Engineer: A phenylalanine stands out near the tail of our target, the nucleoid-associated protein DCX74_01205 from Bacillota.

The target sequence is: MNLQNMMMQARKMQKDIEKTKSELESKDYEGNSQFVTAVVSGNGKLKSINIDMEELASDDREILEDMVLVAVNNAIDKMEKDKEEKFGKYGQMFNGLM

The starting minibinder, 81 residues long, is: MPPMDEDELLILFLPLLIPILQELRSIFSPGGGGRGRVLRRLDDALARLIRMRDRVVRRKRRRRDRSGSSRWRSRIRRRRS

Here is the predicted structure of the unmutated complex.
Amino acid sequence: MNLQNMMMQARKMQKDIEKTKSELESKDYEGNSQFVTAVVSGNGKLKSINIDMEELASDDREILEDMVLVAVNNAIDKMEKDKEEKFGKYGQMFNGLM
Amino acid sequence: MPPMDEDELLILFLPLLIPILQELRSIFSPGGGGRGRVLRRLDDALARLIRMRDRVVRRKRRRRDRSGSSRWRSRIRRRRS
Repeated sequence: MNLQNMMMQARKMQKDIEKTKSELESKDYEGNSQFVTAVVSGNGKLKSINIDMEELASDDREILEDMVLVAVNNAIDKMEKDKEEKFGKYGQMFNGLM
Repeated sequence: MPPMDEDELLILFLPLLIPILQELRSIFSPGGGGRGRVLRRLDDALARLIRMRDRVVRRKRRRRDRSGSSRWRSRIRRRRS
């Protein structure tokens, strides 16, 4: 067993993870629900909510609240799916190989 | 040139792997609903690595005890009498 090769492979993996994490954290994920657009960053922070309506009637409040929830959750789902696509292999690799 | 013991290699290598898995785990927030499968796999992998480290340390301690000076001292004392 070559210790130097094993340590180099682990360092490469760590470097790849850090690079991919940085790239993911710099990404924005957009979610939509009719008139509402929500943007979440890869670090999990809600960055913006845009409501494309000129006027809000008082009886529209509950519908708007629902549209905001759907838009935000849609953005979060996209972010979490991207995390699984980019990092899921590591979980399977360590779980199956160990 | 003595060959490096497999346990010694694991003792050097495991402290590198555990932080990598901890970093991976941190990427998946605790409230990540439909992503619980990946988080469970990472948690399972961390638990296995920790148990492997503990087994390696225990094996190395037992090996020292079997070659231990107390047995050697006892044999020397008996030969004197």

Analyst: Every structure and binding outcome here comes from computer modelling, not measurement.

Engineer: In the binder's second helix, what comes of arginine 37 to aspartate with valine 38 to glutamate?

Analyst: The starting design has no reliable placement on the target, so neither residue has known partners. The mutant is predicted to bind about as well, and its placement is just as uncertain. The start remains the baseline.

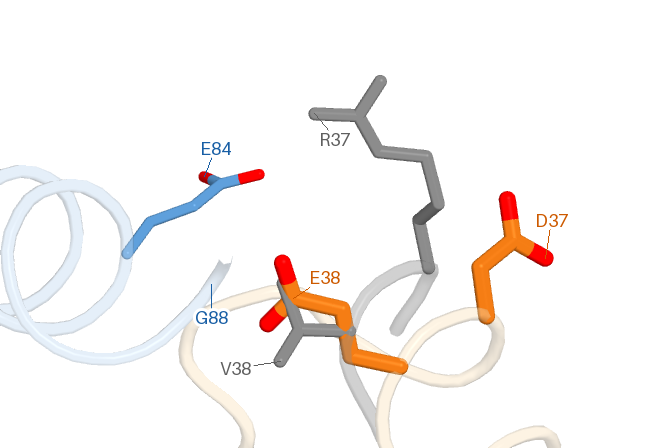
Arginine 37 to aspartate and valine 38 to glutamate, with old side chains gray, new ones orange, and target Glu84 and Gly88 blue. Throughout, dashed lines are the polar contacts of just the one model drawn; the text counts only contacts that most of the models share.

Engineer: And glutamate 23 to lysine in the first helix, with alanine 45 to proline in the second?

Analyst: Their original contacts are also unknown. This is a poorer predicted binder, still without a settled position. Proline may disrupt the helix, but no contacts explain the result.

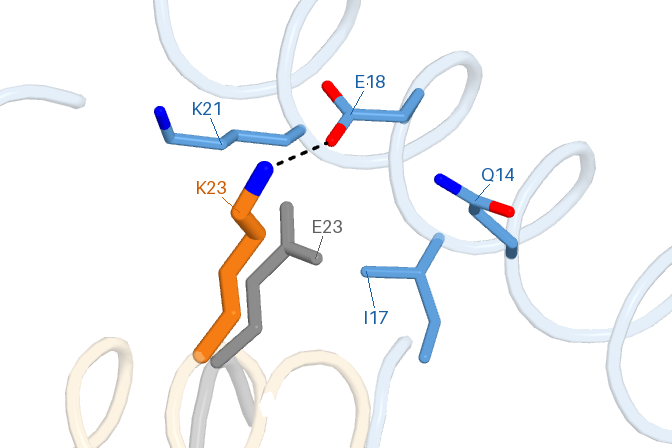
Glutamate 23 to lysine, with target Gln14, Ile17, Glu18 and Lys21.

Engineer: What about glycine 32 to proline in the connecting loop, with arginine 41 to isoleucine in the second helix?

Analyst: The mutant is predicted to bind better and becomes the baseline. It now docks in a defined way, with Ile41 against target Asn95, while Pro32 makes no consistent contact. A stiffer loop or a more hydrophobic helix face could be responsible.

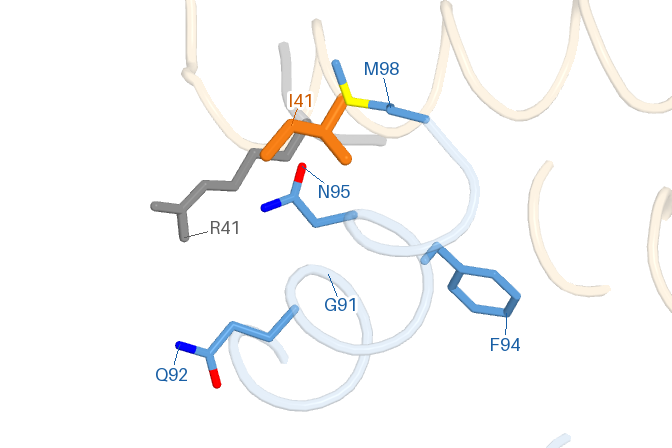
Arginine 41 to isoleucine, with target Gly91, Gln92, Phe94, Asn95 and Met98.

Engineer: In the first helix, how do leucine 16 to threonine and leucine 24 to isoleucine fare?

Analyst: Leu16 lies against target Met7 and Arg11, and Leu24 against target Ile17, Phe87, Tyr90 and Phe94. The mutant is predicted to bind more weakly, so both leucines stay. Its docking becomes uncertain. Both new side chains branch near the backbone, which may suit the helix and its packing less well.

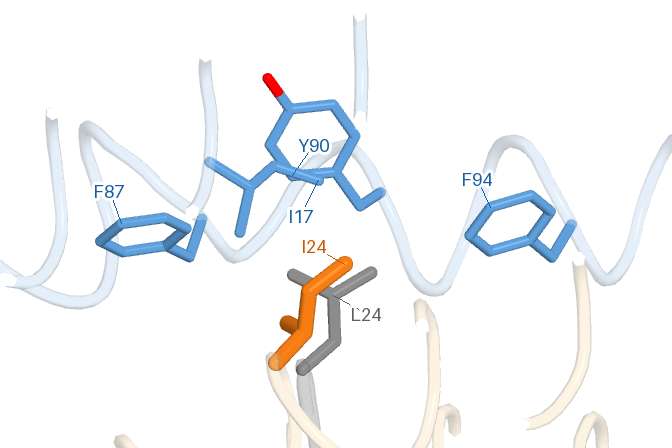
Leucine 24 to isoleucine, with target Ile17, Phe87, Tyr90 and Phe94.

Engineer: What about proline 3 to alanine, in the binder's opening loop?

Analyst: Pro3 has no lasting partner. Predicted binding is essentially unchanged, and the baseline stands. Ala3 finds no partner either. Binder Leu12 gains target Leu3 while binder Leu16 loses target Arg11, perhaps an even trade.

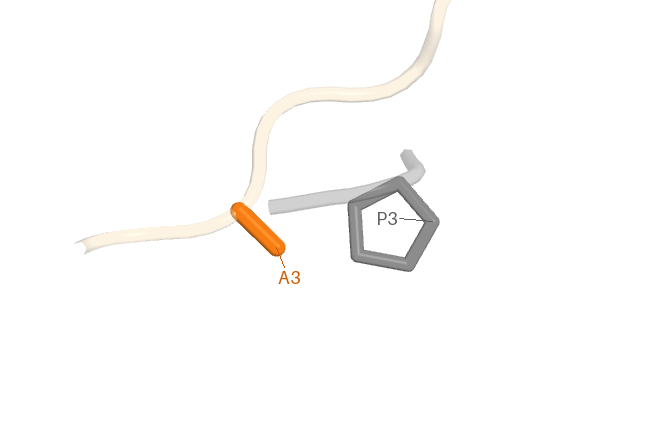
Proline 3 to alanine, with the old binder laid onto the new pose and no target residue near enough to draw.

Engineer: And proline 15 to serine, within the first helix?

Analyst: Pro15 also lacks a consistent contact. This mutant is a better predicted binder and is carried forward. Ser15 gains no partner, and binder Phe28 loses target Lys83, so contacts don't explain the gain. Restoring the backbone hydrogen bond that proline cannot donate may steady the helix.

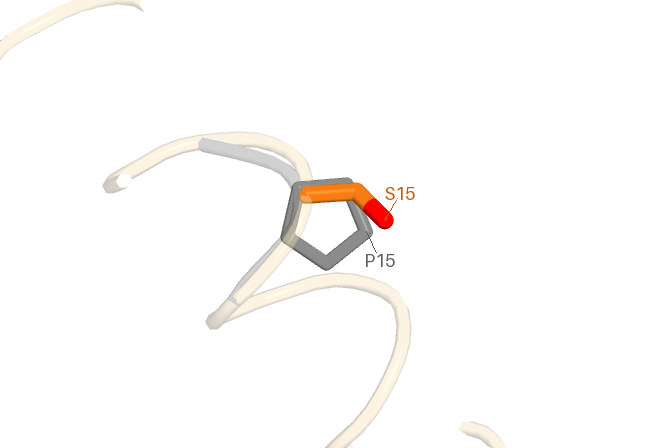
Proline 15 to serine, with no target residue near enough to draw.

Engineer: In that same helix, what of leucine 10 to aspartate with glutamate 23 to aspartate?

Analyst: Leu10 grazes target Leu3, and Glu23 skims target Ile17, Glu18 and Lys21. The mutant is predicted to bind worse and is set aside. Asp10 has no steady partner, and Asp23 sits near target Glu18. Charge repulsion or the loss of a hydrophobic side chain could be the cost.

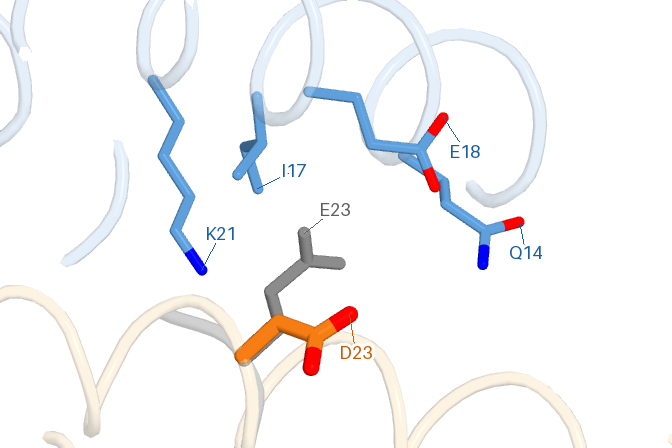
Glutamate 23 to aspartate, with target Gln14, Ile17, Glu18 and Lys21.

Engineer: How about leucine 9 to tryptophan in the first helix and arginine 35 to lysine in the second?

Analyst: Leu9 rests on target Leu3, and Arg35 just reaches target Glu84. The mutant is predicted to bind about equally well, so neither replacement is kept. Trp9 covers target Leu3 and Met7, while Lys35 holds no contact. The extra packing brings no evident net benefit.

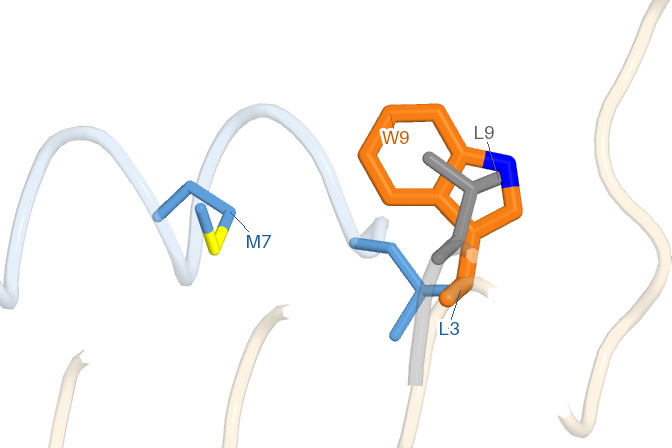
Leucine 9 to tryptophan, with target Leu3 and Met7.

Engineer: What do valine 38 to tyrosine and leucine 42 to phenylalanine do in the second helix?

Analyst: Val38 only brushes target Glu84, and Leu42 target Gly91 and Phe94. This mutant is predicted to bind more tightly and becomes the baseline. Tyr38 lies across target Glu84, Gly88 and Gly91, and Phe42 meets target Tyr90 and Gly91. Glycines leave shallow hollows on a helix, which the rings probably fill, though their separate shares are unknown.

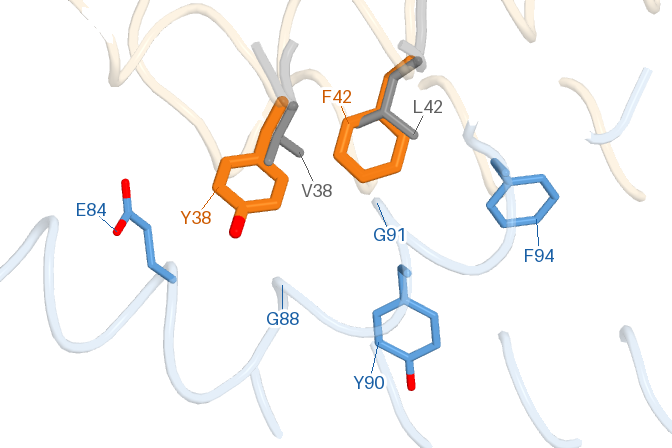
Valine 38 to tyrosine and leucine 42 to phenylalanine, with target Glu84, Gly88, Tyr90, Gly91 and Phe94.

Engineer: And leucine 24 to phenylalanine, with arginine 48 to glutamine in the second helix?

Analyst: Leu24 nestles among target Ile17, Tyr90 and Phe94, and Arg48 leans on target Met98. The result is a far poorer predicted binder, leaving the baseline in place. It no longer docks reliably. The ring may overcrowd the leucine's space, although losing the arginine could also matter.

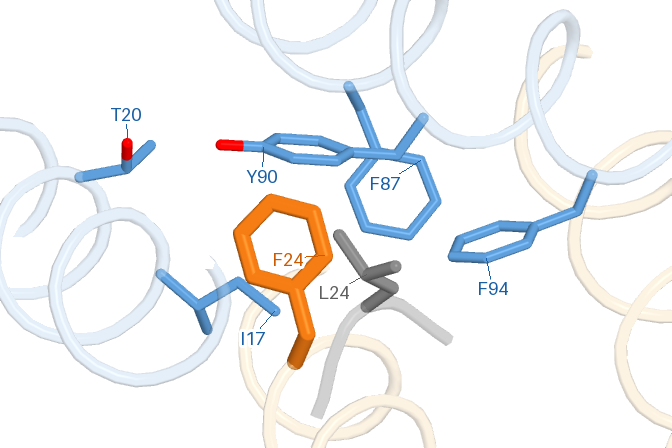
Leucine 24 to phenylalanine, with target Ile17, Thr20, Phe87, Tyr90 and Phe94.

Engineer: What about phenylalanine 28 to leucine in the first helix and leucine 49 to tryptophan in the second?

Analyst: Phe28 contacts target Lys83, Glu84 and Phe87, and Leu49 target Met98. Predicted to bind far worse, the mutant is dropped. Leu28 keeps only target Phe87, while Trp49 reaches target Phe94 and Met98. Binder Ile27 loses its backbone hydrogen bond to target Lys83. Shrinking one side chain while enlarging another may shift the binder.

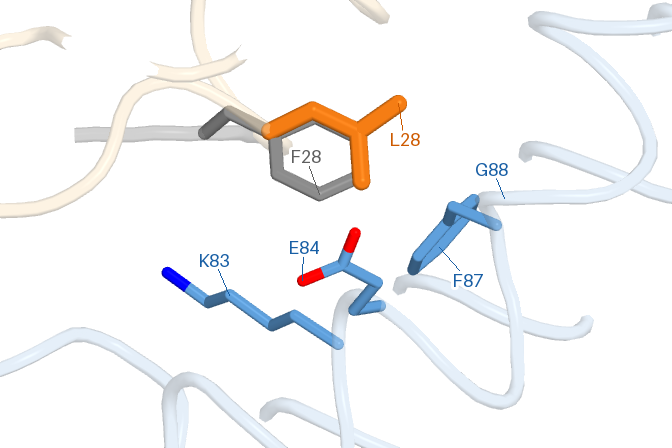
Phenylalanine 28 to leucine, with target Lys83, Glu84, Phe87 and Gly88.

Engineer: Suppose we pair phenylalanine 42 to leucine with alanine 45 to phenylalanine?

Analyst: Phe42 sits on target Tyr90 and Gly91, and Ala45 lightly touches target Phe94. The mutant is predicted to bind far more weakly, so the baseline holds. Leu42 meets target Phe94 instead, and Phe45 presses on target Phe94 and Met98. Binder Ile41 also loses target Gly91, suggesting that the relocated ring lifts the helix away from that glycine.

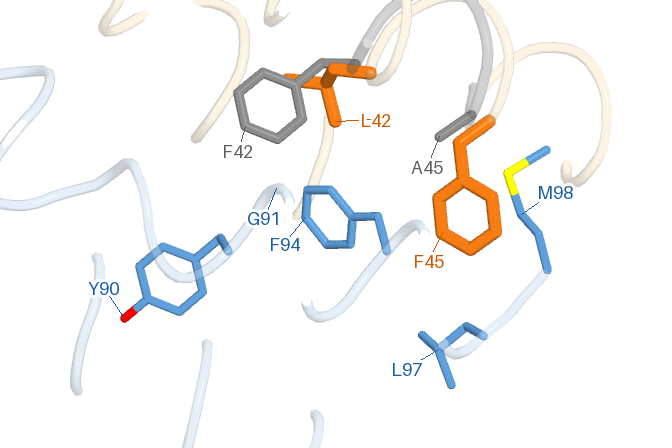
Phenylalanine 42 to leucine and alanine 45 to phenylalanine, with target Tyr90, Gly91, Phe94, Leu97 and Met98.

Engineer: How does proline 19 to alanine, in the first helix, fare with arginine 35 to phenylalanine?

Analyst: Pro19 has no regular partner, and Arg35 grazes target Glu80 and Glu84. This is a better predicted binder and the new baseline. Ala19 brushes target Gln14, Phe35 settles against target Glu80 and Lys83, and binder Pro32 reaches that same glutamate. A more regular helix may help, as may a ring covering the carbon stems of those charged side chains.

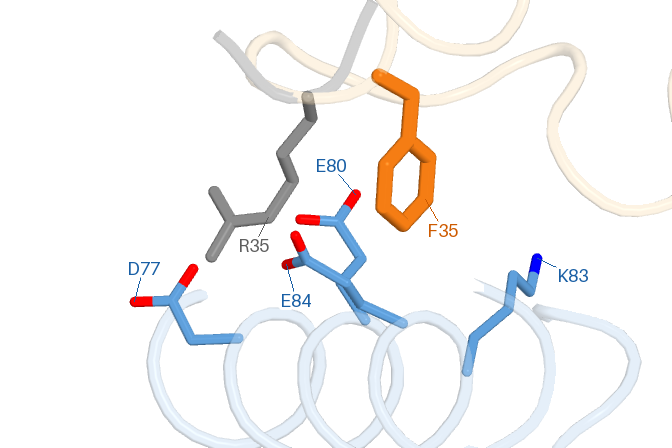
Arginine 35 to phenylalanine, with target Asp77, Glu80, Lys83 and Glu84.

Engineer: And glutamate 6 to leucine with leucine 24 to methionine, both in the first helix?

Analyst: Glu6 skims target Leu3, while Leu24 still contacts target Ile17, Tyr90 and Phe94. The mutant is predicted to bind worse and is not kept. Leu6 adds no packing, and Met24 trades target Phe94 for Phe87. Leucine's shape seems preferred at 24, though each alternative comes with another replacement.

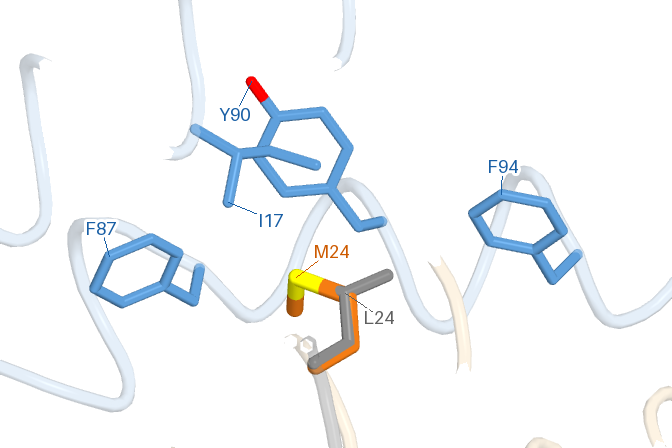
Leucine 24 to methionine, with target Ile17, Phe87, Tyr90 and Phe94.

Engineer: What about isoleucine 27 to serine alone, late in the first helix?

Analyst: Ile27 lies against target Lys21, Lys83 and Phe87, with a backbone hydrogen bond to Lys83. The mutant is predicted to bind more weakly, so isoleucine stays. Ser27 retains that bond and target Phe87 but loses the packing against both lysines. Hydrophobic bulk probably matters here, and a new hydrogen bond from binder Ser26 to target Lys21 does not compensate.

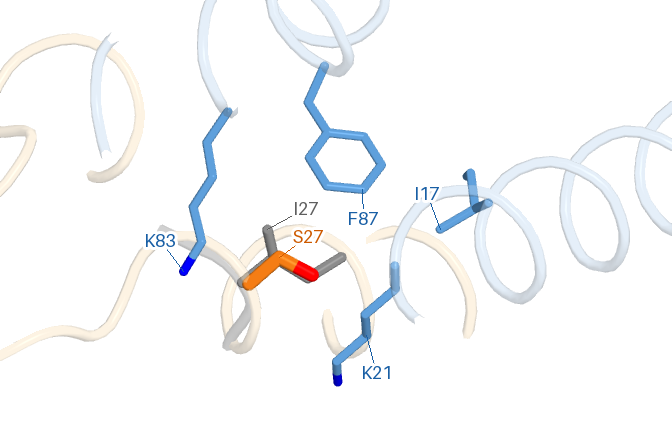
Isoleucine 27 to serine, with target Ile17, Lys21, Lys83 and Phe87.

Engineer: What comes of leucine 17 to isoleucine in the first helix, with alanine 45 to methionine?

Analyst: Leu17 just reaches target Ala10, and Ala45 now rests on target Leu97. This poorer predicted binder leaves the baseline unchanged. The new isoleucine brushes target Ala10 and Phe94, and Met45 contacts target Phe94 and Met98 in place of Leu97. As with phenylalanine, position 45 may lack room, though neither mutant isolates that effect.

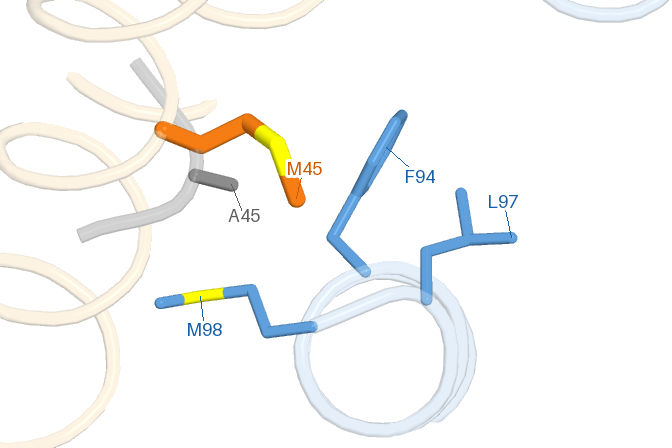
Alanine 45 to methionine, with target Phe94, Leu97 and Met98.

Engineer: And glycine 34 to arginine, early in the second helix?

Analyst: Gly34 makes no consistent contact. The mutant is predicted to bind more tightly and becomes the baseline. Arg34 forms a salt bridge with target Glu84, and binder Arg37 now does too. Complementary charge is the likely reason, perhaps aided by arginine's greater tendency to form helices.

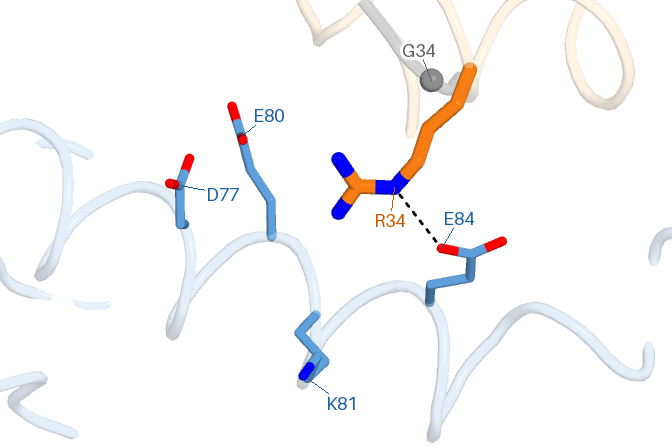
Glycine 34 to arginine, with target Asp77, Glu80, Lys81 and Glu84.

Engineer: In the first helix, what about phenylalanine 13 to tyrosine and phenylalanine 28 to tyrosine?

Analyst: Phe13 sits among target Leu3, Met6, Met7 and Ala10, and Phe28 against target Phe87. The mutant is predicted to bind far worse, so both phenylalanines stay. Tyr13 loses target Ala10, while Tyr28 keeps its packing and hydrogen-bonds to the target backbone at Phe87 and Gly88. Accommodating hydroxyls in these hydrophobic surroundings may cost more than the bonds repay, but either replacement could be responsible.

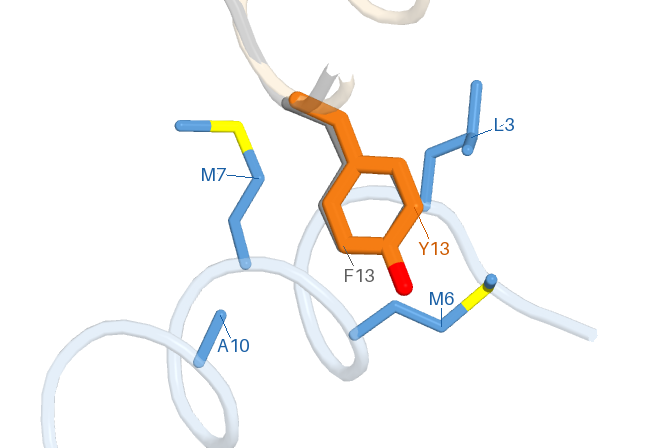
Phenylalanine 13 to tyrosine, with target Leu3, Met6, Met7 and Ala10.

Engineer: Which design is best overall?

Analyst: The baseline carrying Ser15, Ala19, Pro32, Arg34, Phe35, Tyr38, Ile41 and Phe42 is a far better predicted binder than the start, with a confidently modelled interface.

Its sequence is: MPPMDEDELLILFLSLLIAILQELRSIFSPGPGRFGRYLRIFDDALARLIRMRDRVVRRKRRRRDRSGSSRWRSRIRRRRS

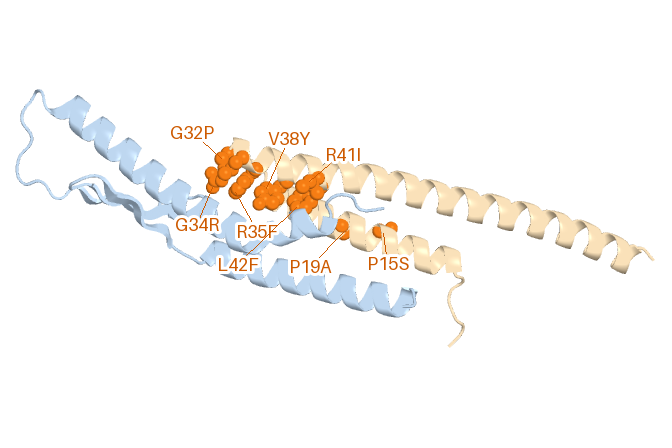
The whole final complex, with the target pale blue, the binder pale orange, and side chains that differ from the start as orange spheres.

Engineer: So what does this target want from a binder?

Analyst: The predictions favor two helices presenting a closely fitted hydrophobic face. On the first, Phe13 and Leu16 cover the target's early helical stretch, Ile20 and Leu24 reach target Phe94, and Ile27 and Phe28 meet target Phe87. On the second, they favor an aromatic ring at 35 against target Glu80 and Lys83, rings at 38 and 42 over the target's glycines, isoleucine at 41 and a small residue at 45. Arginines at 34 and 37 complement target Glu84, while Arg48 and Leu49 engage the target's tail.

They disfavor proline at 15, and probably elsewhere within the helices, as well as a small polar residue at 27. Paired replacements suggest, less firmly, avoiding other shapes at 24, extra bulk at 45 or 49, leucine at 28 or 42, and tyrosine at 13 or 28.